Designing a minibinder against an acyl dehydratase from Actinomycetes

Target sequence: MAEHVEVGDEFSSFPLIMTRERMRWYCDALETAASQSGEFIVAEPTIHTDDEYARQNGLPGIVADGMISTNYISSLLYRTFGVAYLAGGELRTKFIRPVVEDAILRARAVVTDAEAGAVALDVWVEDETGQKVTVGDARVPVQERKA

Starting binder: GAYISVEIEFSRDDDGYERIKIAVKIVAEDESDAEKIRRIVRRWLNATLDEIIDNLQNKIYSISELQELLAEELKEILSEEGLEIESLEVTISQ

Backbone model:
Amino acid sequence: MAEHVEVGDEFSSFPLIMTRERMRWYCDALETAASQSGEFIVAEPTIHTDDEYARQNGLPGIVADGMISTNYISSLLYRTFGVAYLAGGELRTKFIRPVVEDAILRARAVVTDAEAGAVALDVWVEDETGQKVTVGDARVPVQERKA
Amino acid sequence: GAYISVEIEFSRDDDGYERIKIAVKIVAEDESDAEKIRRIVRRWLNATLDEIIDNLQNKIYSISELQELLAEELKEILSEEGLEIESLEVTISQ
């Protein structure tokens, strides 16, 4: 780990605007990763890709895939902890509120434990009103000293 | 050396006619490192995806510049983790 951290240390992303185009591009990337073949396949309508389908499910229109928020948190952890996060990090998230078009989001993290071999963090994404839309926890191992 | 390939693909419109593919291709010095390298590259792509999308949507860097920047970043990551590679390329095609 490149940085010295203590319980209560806070990390935050810059604000990010969840535009319709960004929602679409993320969905494509996630589907490509899932396809095993790498070939893009047009999926059935979802609440993330089709306004009419989303409205039929009680939403005002498409909402962001929750994995976008998870990736925002992952980006924050990568920028904070670097290779330690990439090589051995753990991240769990729970999507608790839909993210609508043009919401302004910020990823946040707070160190909750910094003992023996790992940093534990509470993580979340909040919108411009301060409401959390995704919550979770992360663990980043302290890099063992190499002889 | 062991060959690693990780790809993602975007469609720029609802019909899927305009596509952008990002491919990371690595030849590892040690075959025993291949799975670790693949895991790191996939996690790195996920952690960097918002910046990649941002650049592609807003044309912050040319395709050639973005390819070079991503390759340099990944080389530094693998070097810091002590993973030796014979070659590494990042290709962004349309």
């Amino acid at each position: 780990m490149a940085e010295h951290v203590e319980v209560g240390d806070e990390f935050s992303s810059f604000p990010l605007i969840m535009t319709r185009e960004r929602m679409r591009w993320y969905c494509d990337a996630l589907e490509t990763a899932a396809s095993q073949s790498g070939e893009f396949i047009v999926a059935e309508p979802t609440i993330h890709t089709d306004d009419e389908y989303a409205r039929q499910n009680g939403l005002p229109g498409i909402v962001a895939d929750g994995m976008i928020s998870t990736n925002y948190i992952s980006s924050l952890l990568y920028r904070t902890f670097g290779v330690a996060y990439l090589a051995g990090g753990e991240l769990r998230t729970k999507f608790i509120r839909p993210v609508v078009e043009d919401a302004i989001l910020r990823a946040r993290a707070v160190v909750t434990d910094a003992e023996a071999g790992a940093v534990a963090l509470d993580v979340w994404v909040e919108d411009e009103t301060g409401q959390k839309v995704t919550v979770g926890d992360a663990r980043v191992p302290v890099q063992e000293r190499k002889a | 050396g062991a060959y690693i390939s990780v790809e993602i693909e975007f469609s720029r419109d609802d019909d899927g006619y305009e596509r952008i593919k990002i491919a990371v291709k690595i030849v590892a010095e040690d075959e025993s490192d291949a799975e670790k390298i693949r895991r790191i590259v996939r996690r790195w792509l996920n952690a960097t995806l918002d910046e990649i999308i941002d650049n592609l949507q807003n044309k912050i860097y040319s395709i050639s510049e973005l390819q070079e920047l991503l390759a340099e970043e990944l080389k530094e990551i693998l070097s810091e983790e002590g993973l030796e590679i014979e070659s590494l390329e990042v290709t962004i095609s349309q």

All structures and outcomes here were computed, and none was measured by experiment.

The first variant changed the binder's alanine 47 to glutamine, glutamate 51 to aspartate and glutamate 73 to proline. On the target, Ala47 had met Ser75 and Tyr78, Glu51 had formed a salt bridge with Arg79, and Glu73 had hydrogen-bonded to Tyr78. These swaps yielded a much looser predicted binder. It could not be placed reliably, though crowding at position 47 or proline in a helix may have been responsible.

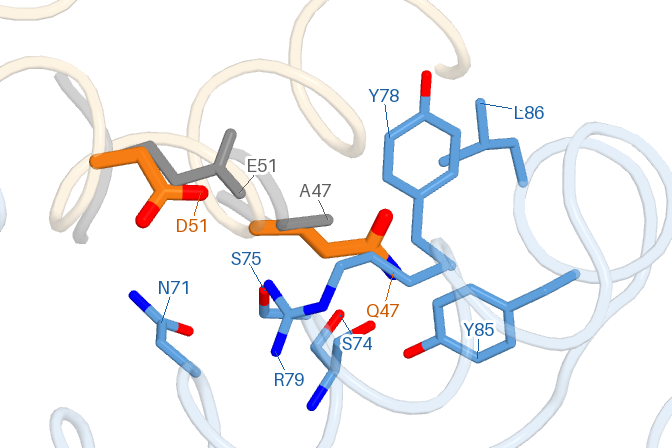
Alanine 47 to glutamine and glutamate 51 to aspartate, overlaid on the earlier pose near target Ser75, Tyr78 and Arg79, with old side chains gray, new ones orange and target residues blue. Throughout, dashed lines are the polar contacts of just the one model drawn; some don't hold up in repeat predictions, and the text doesn't count them.

The starting binder, still the working design, next had arginine 43 changed to phenylalanine, alanine 47 to lysine and glutamate 80 to lysine. Arg43 had hydrogen-bonded to the target's backbone at Tyr85, Leu86 and Gly89, Ala47 had rested against Tyr78, and Glu80 against Val83. With these swaps, the target was expected to be held far more weakly. No dependable complex emerged, but phenylalanine could not have supplied arginine's hydrogen bonds.

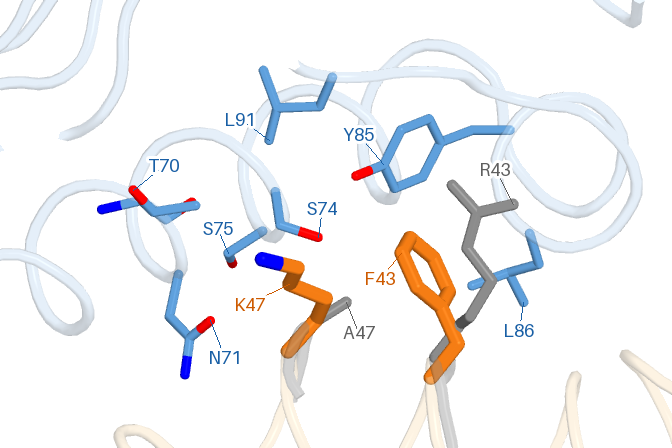
Arginine 43 to phenylalanine and alanine 47 to lysine, overlaid on the earlier pose near target Ser75, Tyr85 and Leu86.

Another variant took glutamate 9 to serine, aspartate 14 to glutamate, alanine 47 to asparagine and glutamine 57 to isoleucine. The old residues had met, respectively, the target's Thr32 and Phe40, Arg24, Ser75 and Tyr78, and Glu21 and Trp25. This variant seemed, in the model, to bind much less strongly. Its placement was uncertain, although another enlargement of Ala47 suggested that space there was limited.

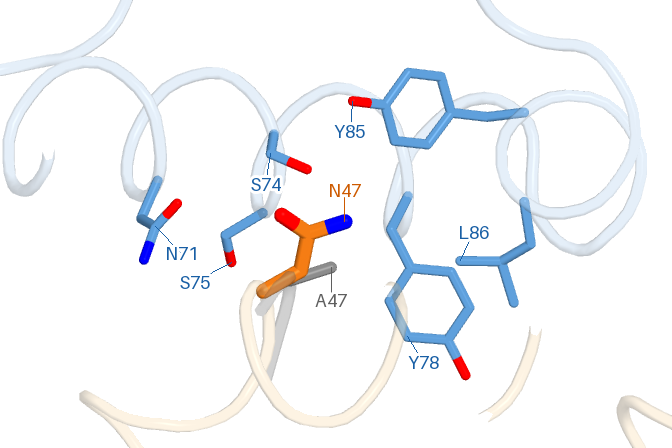
Alanine 47 to asparagine, overlaid on the earlier pose near target Ser75 and Tyr78.

Next came glutamate 9 to valine, lysine 21 to arginine, alanine 34 to glutamate and glutamine 57 to methionine. Glu9 had touched the target's Thr32 and Phe40, and Gln57 its Glu21 and Trp25, while the other two lacked steady contacts. This binder showed a gain in predicted affinity and became the working design. Val9 kept a backbone hydrogen bond to Thr32 and nestled against it, and Met57 additionally reached Arg22. Valine suits a strand and methionine fits well beside aromatic rings, so either might have helped.

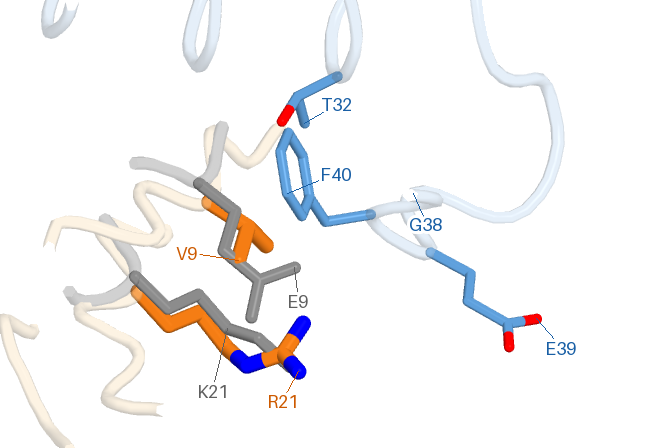
Glutamate 9 to valine and lysine 21 to arginine, with target Thr32 and Phe40.

That design then had arginine 12 changed to phenylalanine, arginine 43 to valine and aspartate 50 to alanine. Arg12 had lain against the target's Trp25, Arg43 had bonded to the backbone around Leu86, and Asp50 to Tyr26 and Ser75. Together, the swaps were predicted to reduce affinity sharply. The binder shifted, Phe12 found no steady partner, and Val9 left Thr32. Val43 and Ala50 still touched the target but made no hydrogen bonds, probably a poor exchange.

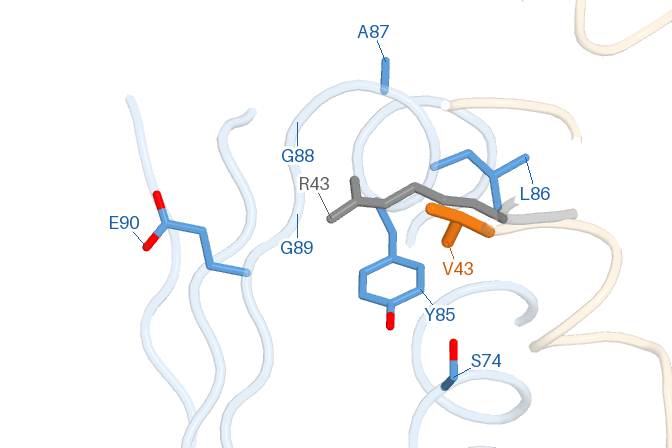
Arginine 43 to valine, near target Tyr85, Leu86 and Gly89.

The following variant combined arginine 12 to aspartate, arginine 43 to histidine, isoleucine 53 to threonine and glutamate 73 to asparagine. On the target, Arg12 had touched Trp25, Arg43 the Leu86 region, Ile53 both Trp25 and Tyr26, and Glu73 both Tyr78 and Arg79. The result was a far looser binder in the prediction. No trustworthy arrangement was found, though reduced nonpolar cover for the aromatic rings was a possible cause.

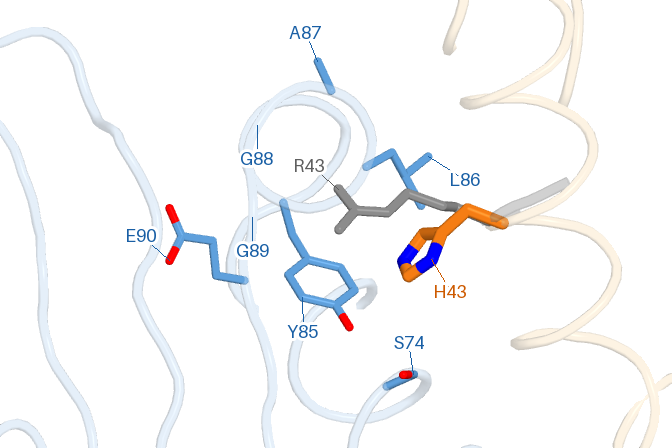
Arginine 43 to histidine, overlaid on the earlier pose near target Tyr85, Leu86 and Gly89.

Valine 9 to arginine was tried with leucine 49 to lysine, isoleucine 53 to serine and aspartate 54 to asparagine. Val9 had met the target's Thr32, Leu49 and Ile53 had covered Trp25, Tyr26 and Ala29 between them, and Asp54 had paired with Arg22. Were these adopted, the target was predicted to be held much more weakly. The binder sat differently, and none of the new residues kept a steady contact. Polar side chains presumably suited this hydrophobic patch poorly.

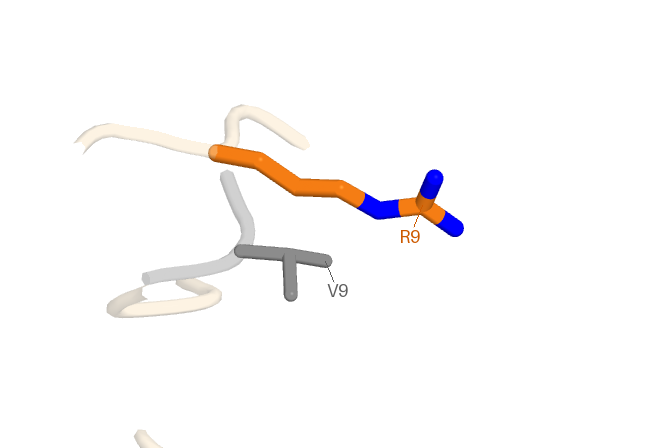
Valine 9 to arginine, with the old binder laid onto the new pose and no target residue near enough to draw.

Then came glutamate 7 to serine, isoleucine 53 to glutamine, leucine 56 to asparagine and glutamate 73 to threonine. Glu7 had only grazed the target, Ile53 and Leu56 had both leaned on its Trp25, and Glu73 had bonded to Tyr78 and Arg79. The modelled variant appeared to bind far less strongly. Its position was unresolved, but amides were plausibly poor substitutes for hydrocarbon beside tryptophan.

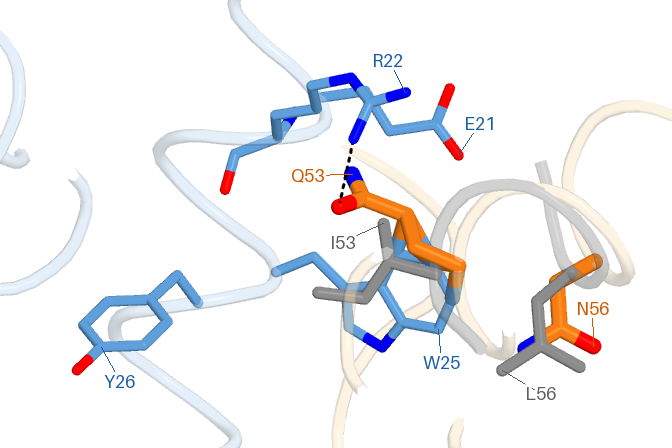
Isoleucine 53 to glutamine and leucine 56 to asparagine, near target Trp25 and Tyr26.

A further variant changed tryptophan 44 to methionine, glutamate 51 to glutamine and glutamate 73 to tyrosine. Trp44 had pressed against the target's Tyr78 and Leu86, and both glutamates had paired with Arg79. Compared with the working design, it showed a large loss of computed affinity. No reliable complex was obtained, and either the missing ring or the missing charges could have mattered.

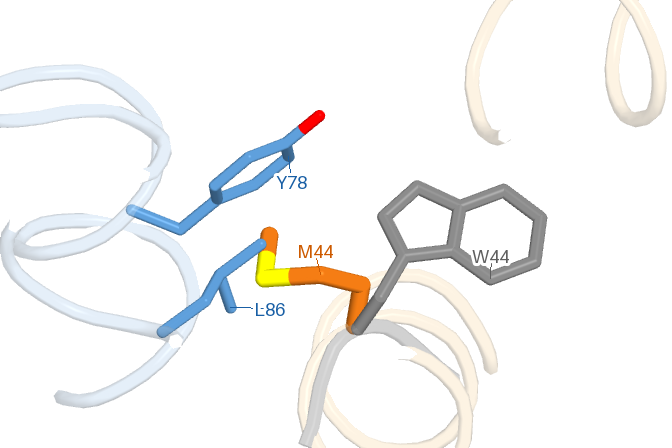
Tryptophan 44 to methionine, overlaid on the earlier pose near target Tyr78 and Leu86.

Arginine 43 to asparagine was combined with leucine 49 to methionine and glutamate 81 to serine. Arg43 had bonded to the target's backbone around Leu86, Leu49 had touched Tyr26 and Ala29, and Glu81 had touched Val83. The combination was predicted to enhance affinity and became the working design. Asn43 kept a hydrogen bond to Leu86, Met49 also reached Leu30, and Ser81 only brushed Val83. The binder's Val9 gained a backbone bond with the target's Ala29, and its Ser11 a bond to Asp28, although its Glu73 lost Arg79. Closer seating of that strand may have contributed, but no swap was tested alone.

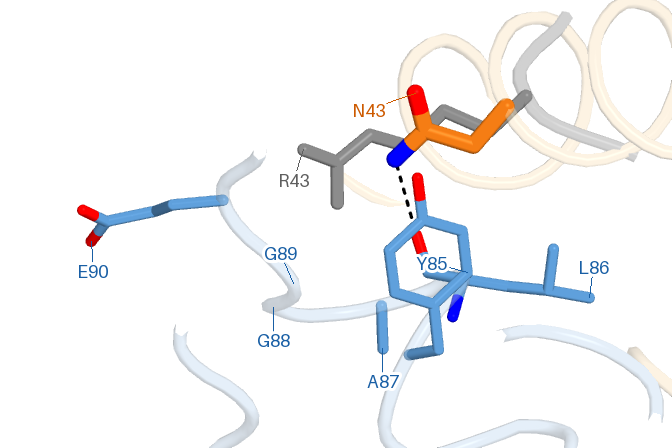
Arginine 43 to asparagine, near target Leu86 and Gly89.

On this background came asparagine 46 to aspartate, glutamate 51 to glutamine and isoleucine 53 to threonine. Asn46 had skimmed the target's Ala33 and Asn71, Glu51 had paired with Arg79, and Ile53 had covered Trp25 and Tyr26. These swaps gave a looser predicted binder. All the new residues made only faint contact, so the lost salt bridge and thinner aromatic packing were likely costs.

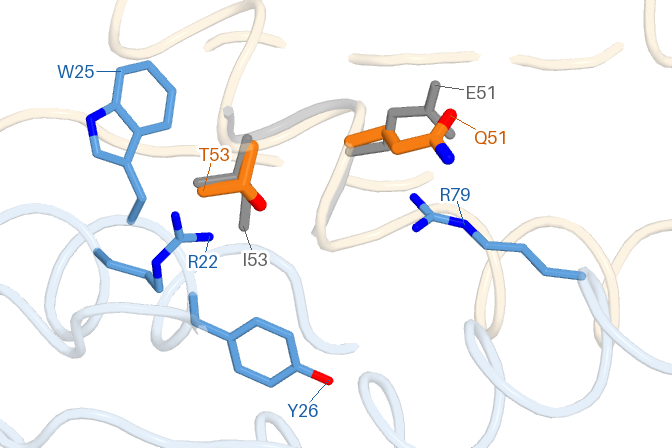
Isoleucine 53 to threonine and glutamate 51 to glutamine, with target Trp25, Tyr26 and Arg79.

The next swaps were arginine 42 to lysine, isoleucine 77 to tyrosine and glutamate 80 to leucine. Arg42 had grazed the target's Gln36, Ile77 had sat against Tyr78, Val83 and Leu86, and Glu80 against Val83. With them, the target was expected to be held far more weakly. Tyr77 kept those partners and added Gly82, while Leu80 hardly reached Val83 and Lys42 had no steady partner. The binder's Arg12 lost a salt bridge with the target's Glu21, but the contacts did not clearly explain so large a drop.

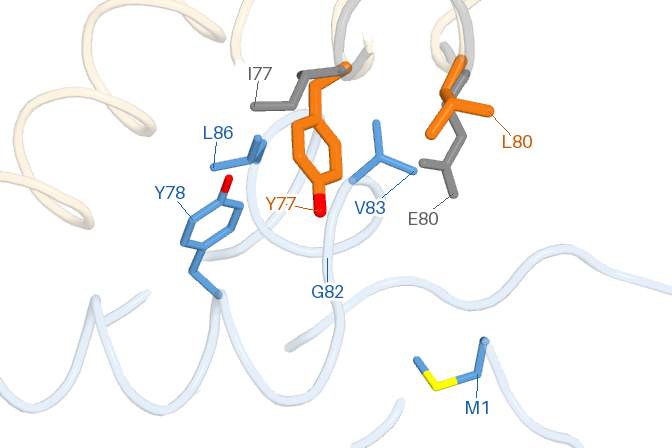
Isoleucine 77 to tyrosine and glutamate 80 to leucine, near target Tyr78, Val83 and Leu86.

Phenylalanine 10 to tyrosine was tested with glutamate 51 to methionine and isoleucine 53 to serine. Phe10 had touched the target's Trp25 and Ala29, Glu51 its Arg79, and Ile53 its Trp25 and Tyr26. This variant appeared, by computation, to bind much less strongly. Tyr10 traded Ala29 for Tyr26, Met51 had no steady contact, and Ser53 scarcely met Trp25. The binder's Ile8 and Val9 also lost Ala29, suggesting that the strand had been unsettled.

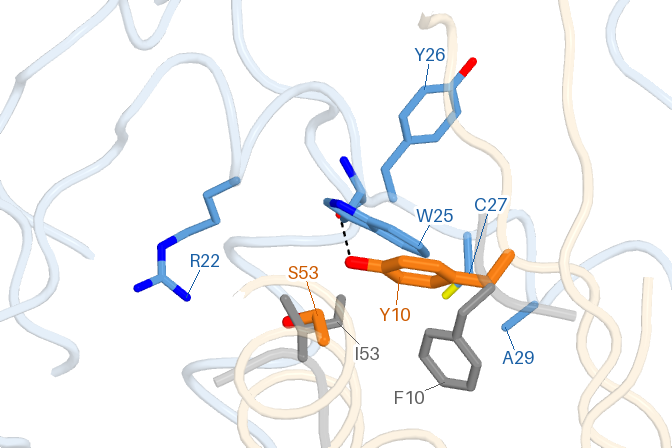
Phenylalanine 10 to tyrosine and isoleucine 53 to serine, near target Trp25, Tyr26 and Ala29.

Another variant took arginine 19 to histidine, isoleucine 40 to valine, alanine 47 to aspartate and aspartate 54 to valine. Arg19 had no steady partner, while Ile40 had met the target's Leu86 and Ala87, Ala47 its Ser74, Ser75 and Tyr78, and Asp54 its Arg22. The binder showed a steep loss of predicted affinity. It could not be docked convincingly, perhaps because a charge had entered the close quarters at position 47.

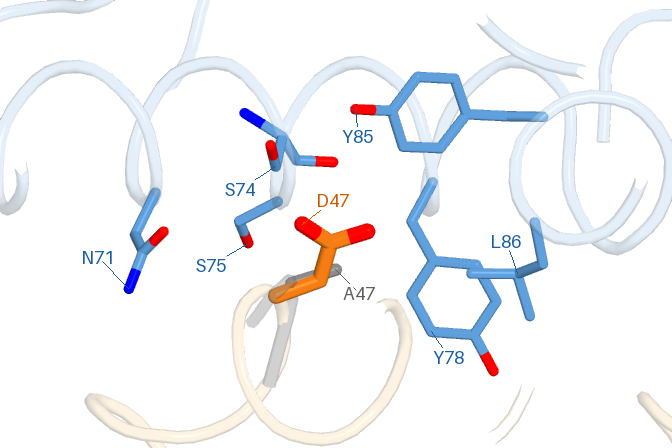
Alanine 47 to aspartate, overlaid on the earlier pose near target Ser74, Ser75 and Tyr78.

Arginine 19 to leucine came with arginine 21 to lysine and glutamate 73 to tryptophan. Neither arginine had a steady contact, and Glu73 had hydrogen-bonded to the target's Tyr78. The change was predicted to reduce affinity. Leu19 reached Phe40, and Trp73 both bonded to and lay against Tyr78. However, the binder's Ile8, Val9 and Arg12 all lost contacts, which may have outweighed those additions.

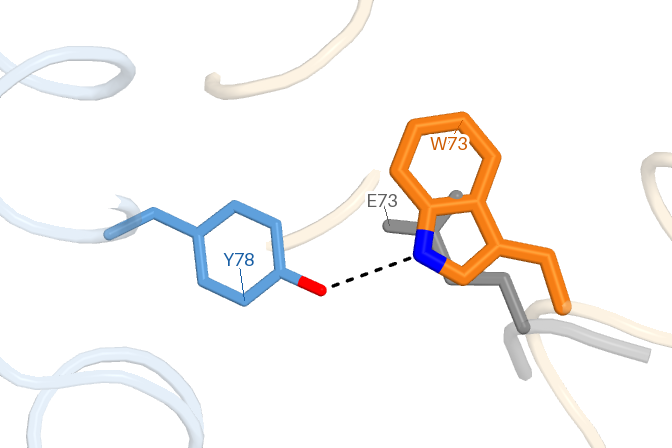
Glutamate 73 to tryptophan, beside target Tyr78.

Glutamate 7 to threonine was joined by glutamate 18 to tyrosine, asparagine 46 to aspartate and alanine 47 to asparagine. Glu7 and Asn46 had touched the target lightly, Glu18 had rested on its Trp25, and Ala47 against Ser74, Ser75 and Tyr78. These swaps produced a far looser predicted binder. Like every variant that enlarged Ala47, it had no dependable placement, though that swap was never isolated.

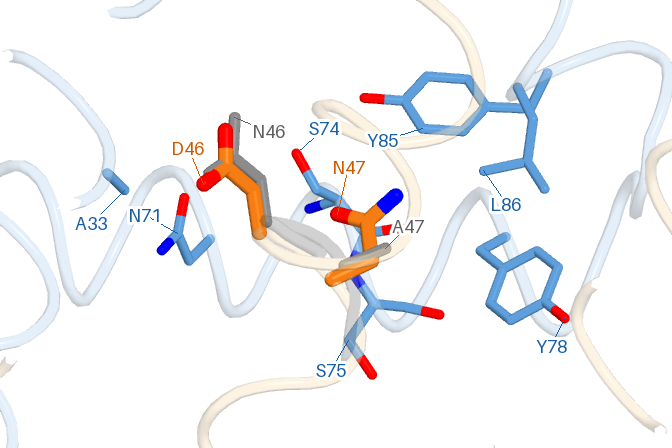
Alanine 47 to asparagine and asparagine 46 to aspartate, overlaid on the earlier pose near target Asn71, Ser75 and Tyr78.

The best design therefore carried Val9, Arg21, Glu34, Asn43, Met49, Met57 and Ser81. Its interface was modelled with confidence, and it was predicted to bind far better than the starting binder.

Final binder: GAYISVEIVFSRDDDGYERIRIAVKIVAEDESDEEKIRRIVRNWLNATMDEIIDNLMNKIYSISELQELLAEELKEILSESGLEIESLEVTISQ

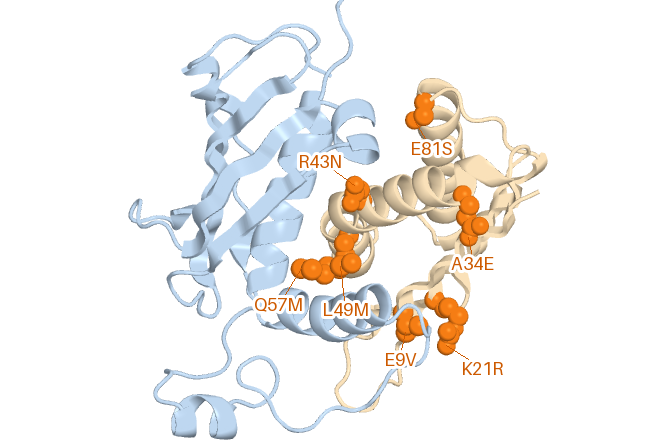
The whole final complex, with the target pale blue, the binder pale orange and side chains that differ from the start as orange spheres.

Although the swaps always came in groups, the predictions favored a consistent pattern. The target's Trp25, Tyr26, Ala29 and Leu30 were best covered by nonpolar side chains, namely the binder's Phe10, Met49, Ile53, Leu56 and Met57, with Val9 bonding through its backbone to the target's Ala29 and Thr32. The target's Tyr78, Val83 and Leu86 formed a second hydrophobic patch, served by the binder's Ile40, Trp44 and Ile77, with Asn43 donating a hydrogen bond to the Leu86 backbone.

Around these patches, the predictions favored binder acids at 14, 50, 54 and 51 facing the target's Arg24, Arg22 and Arg79, arginine at 12 facing its Glu21, and glutamate at 73 bonding to its Tyr78. They argued against enlarging Ala47, making position 53 polar, neutralizing Glu51, or adding bulk at 73 or 77 merely to gain local contact.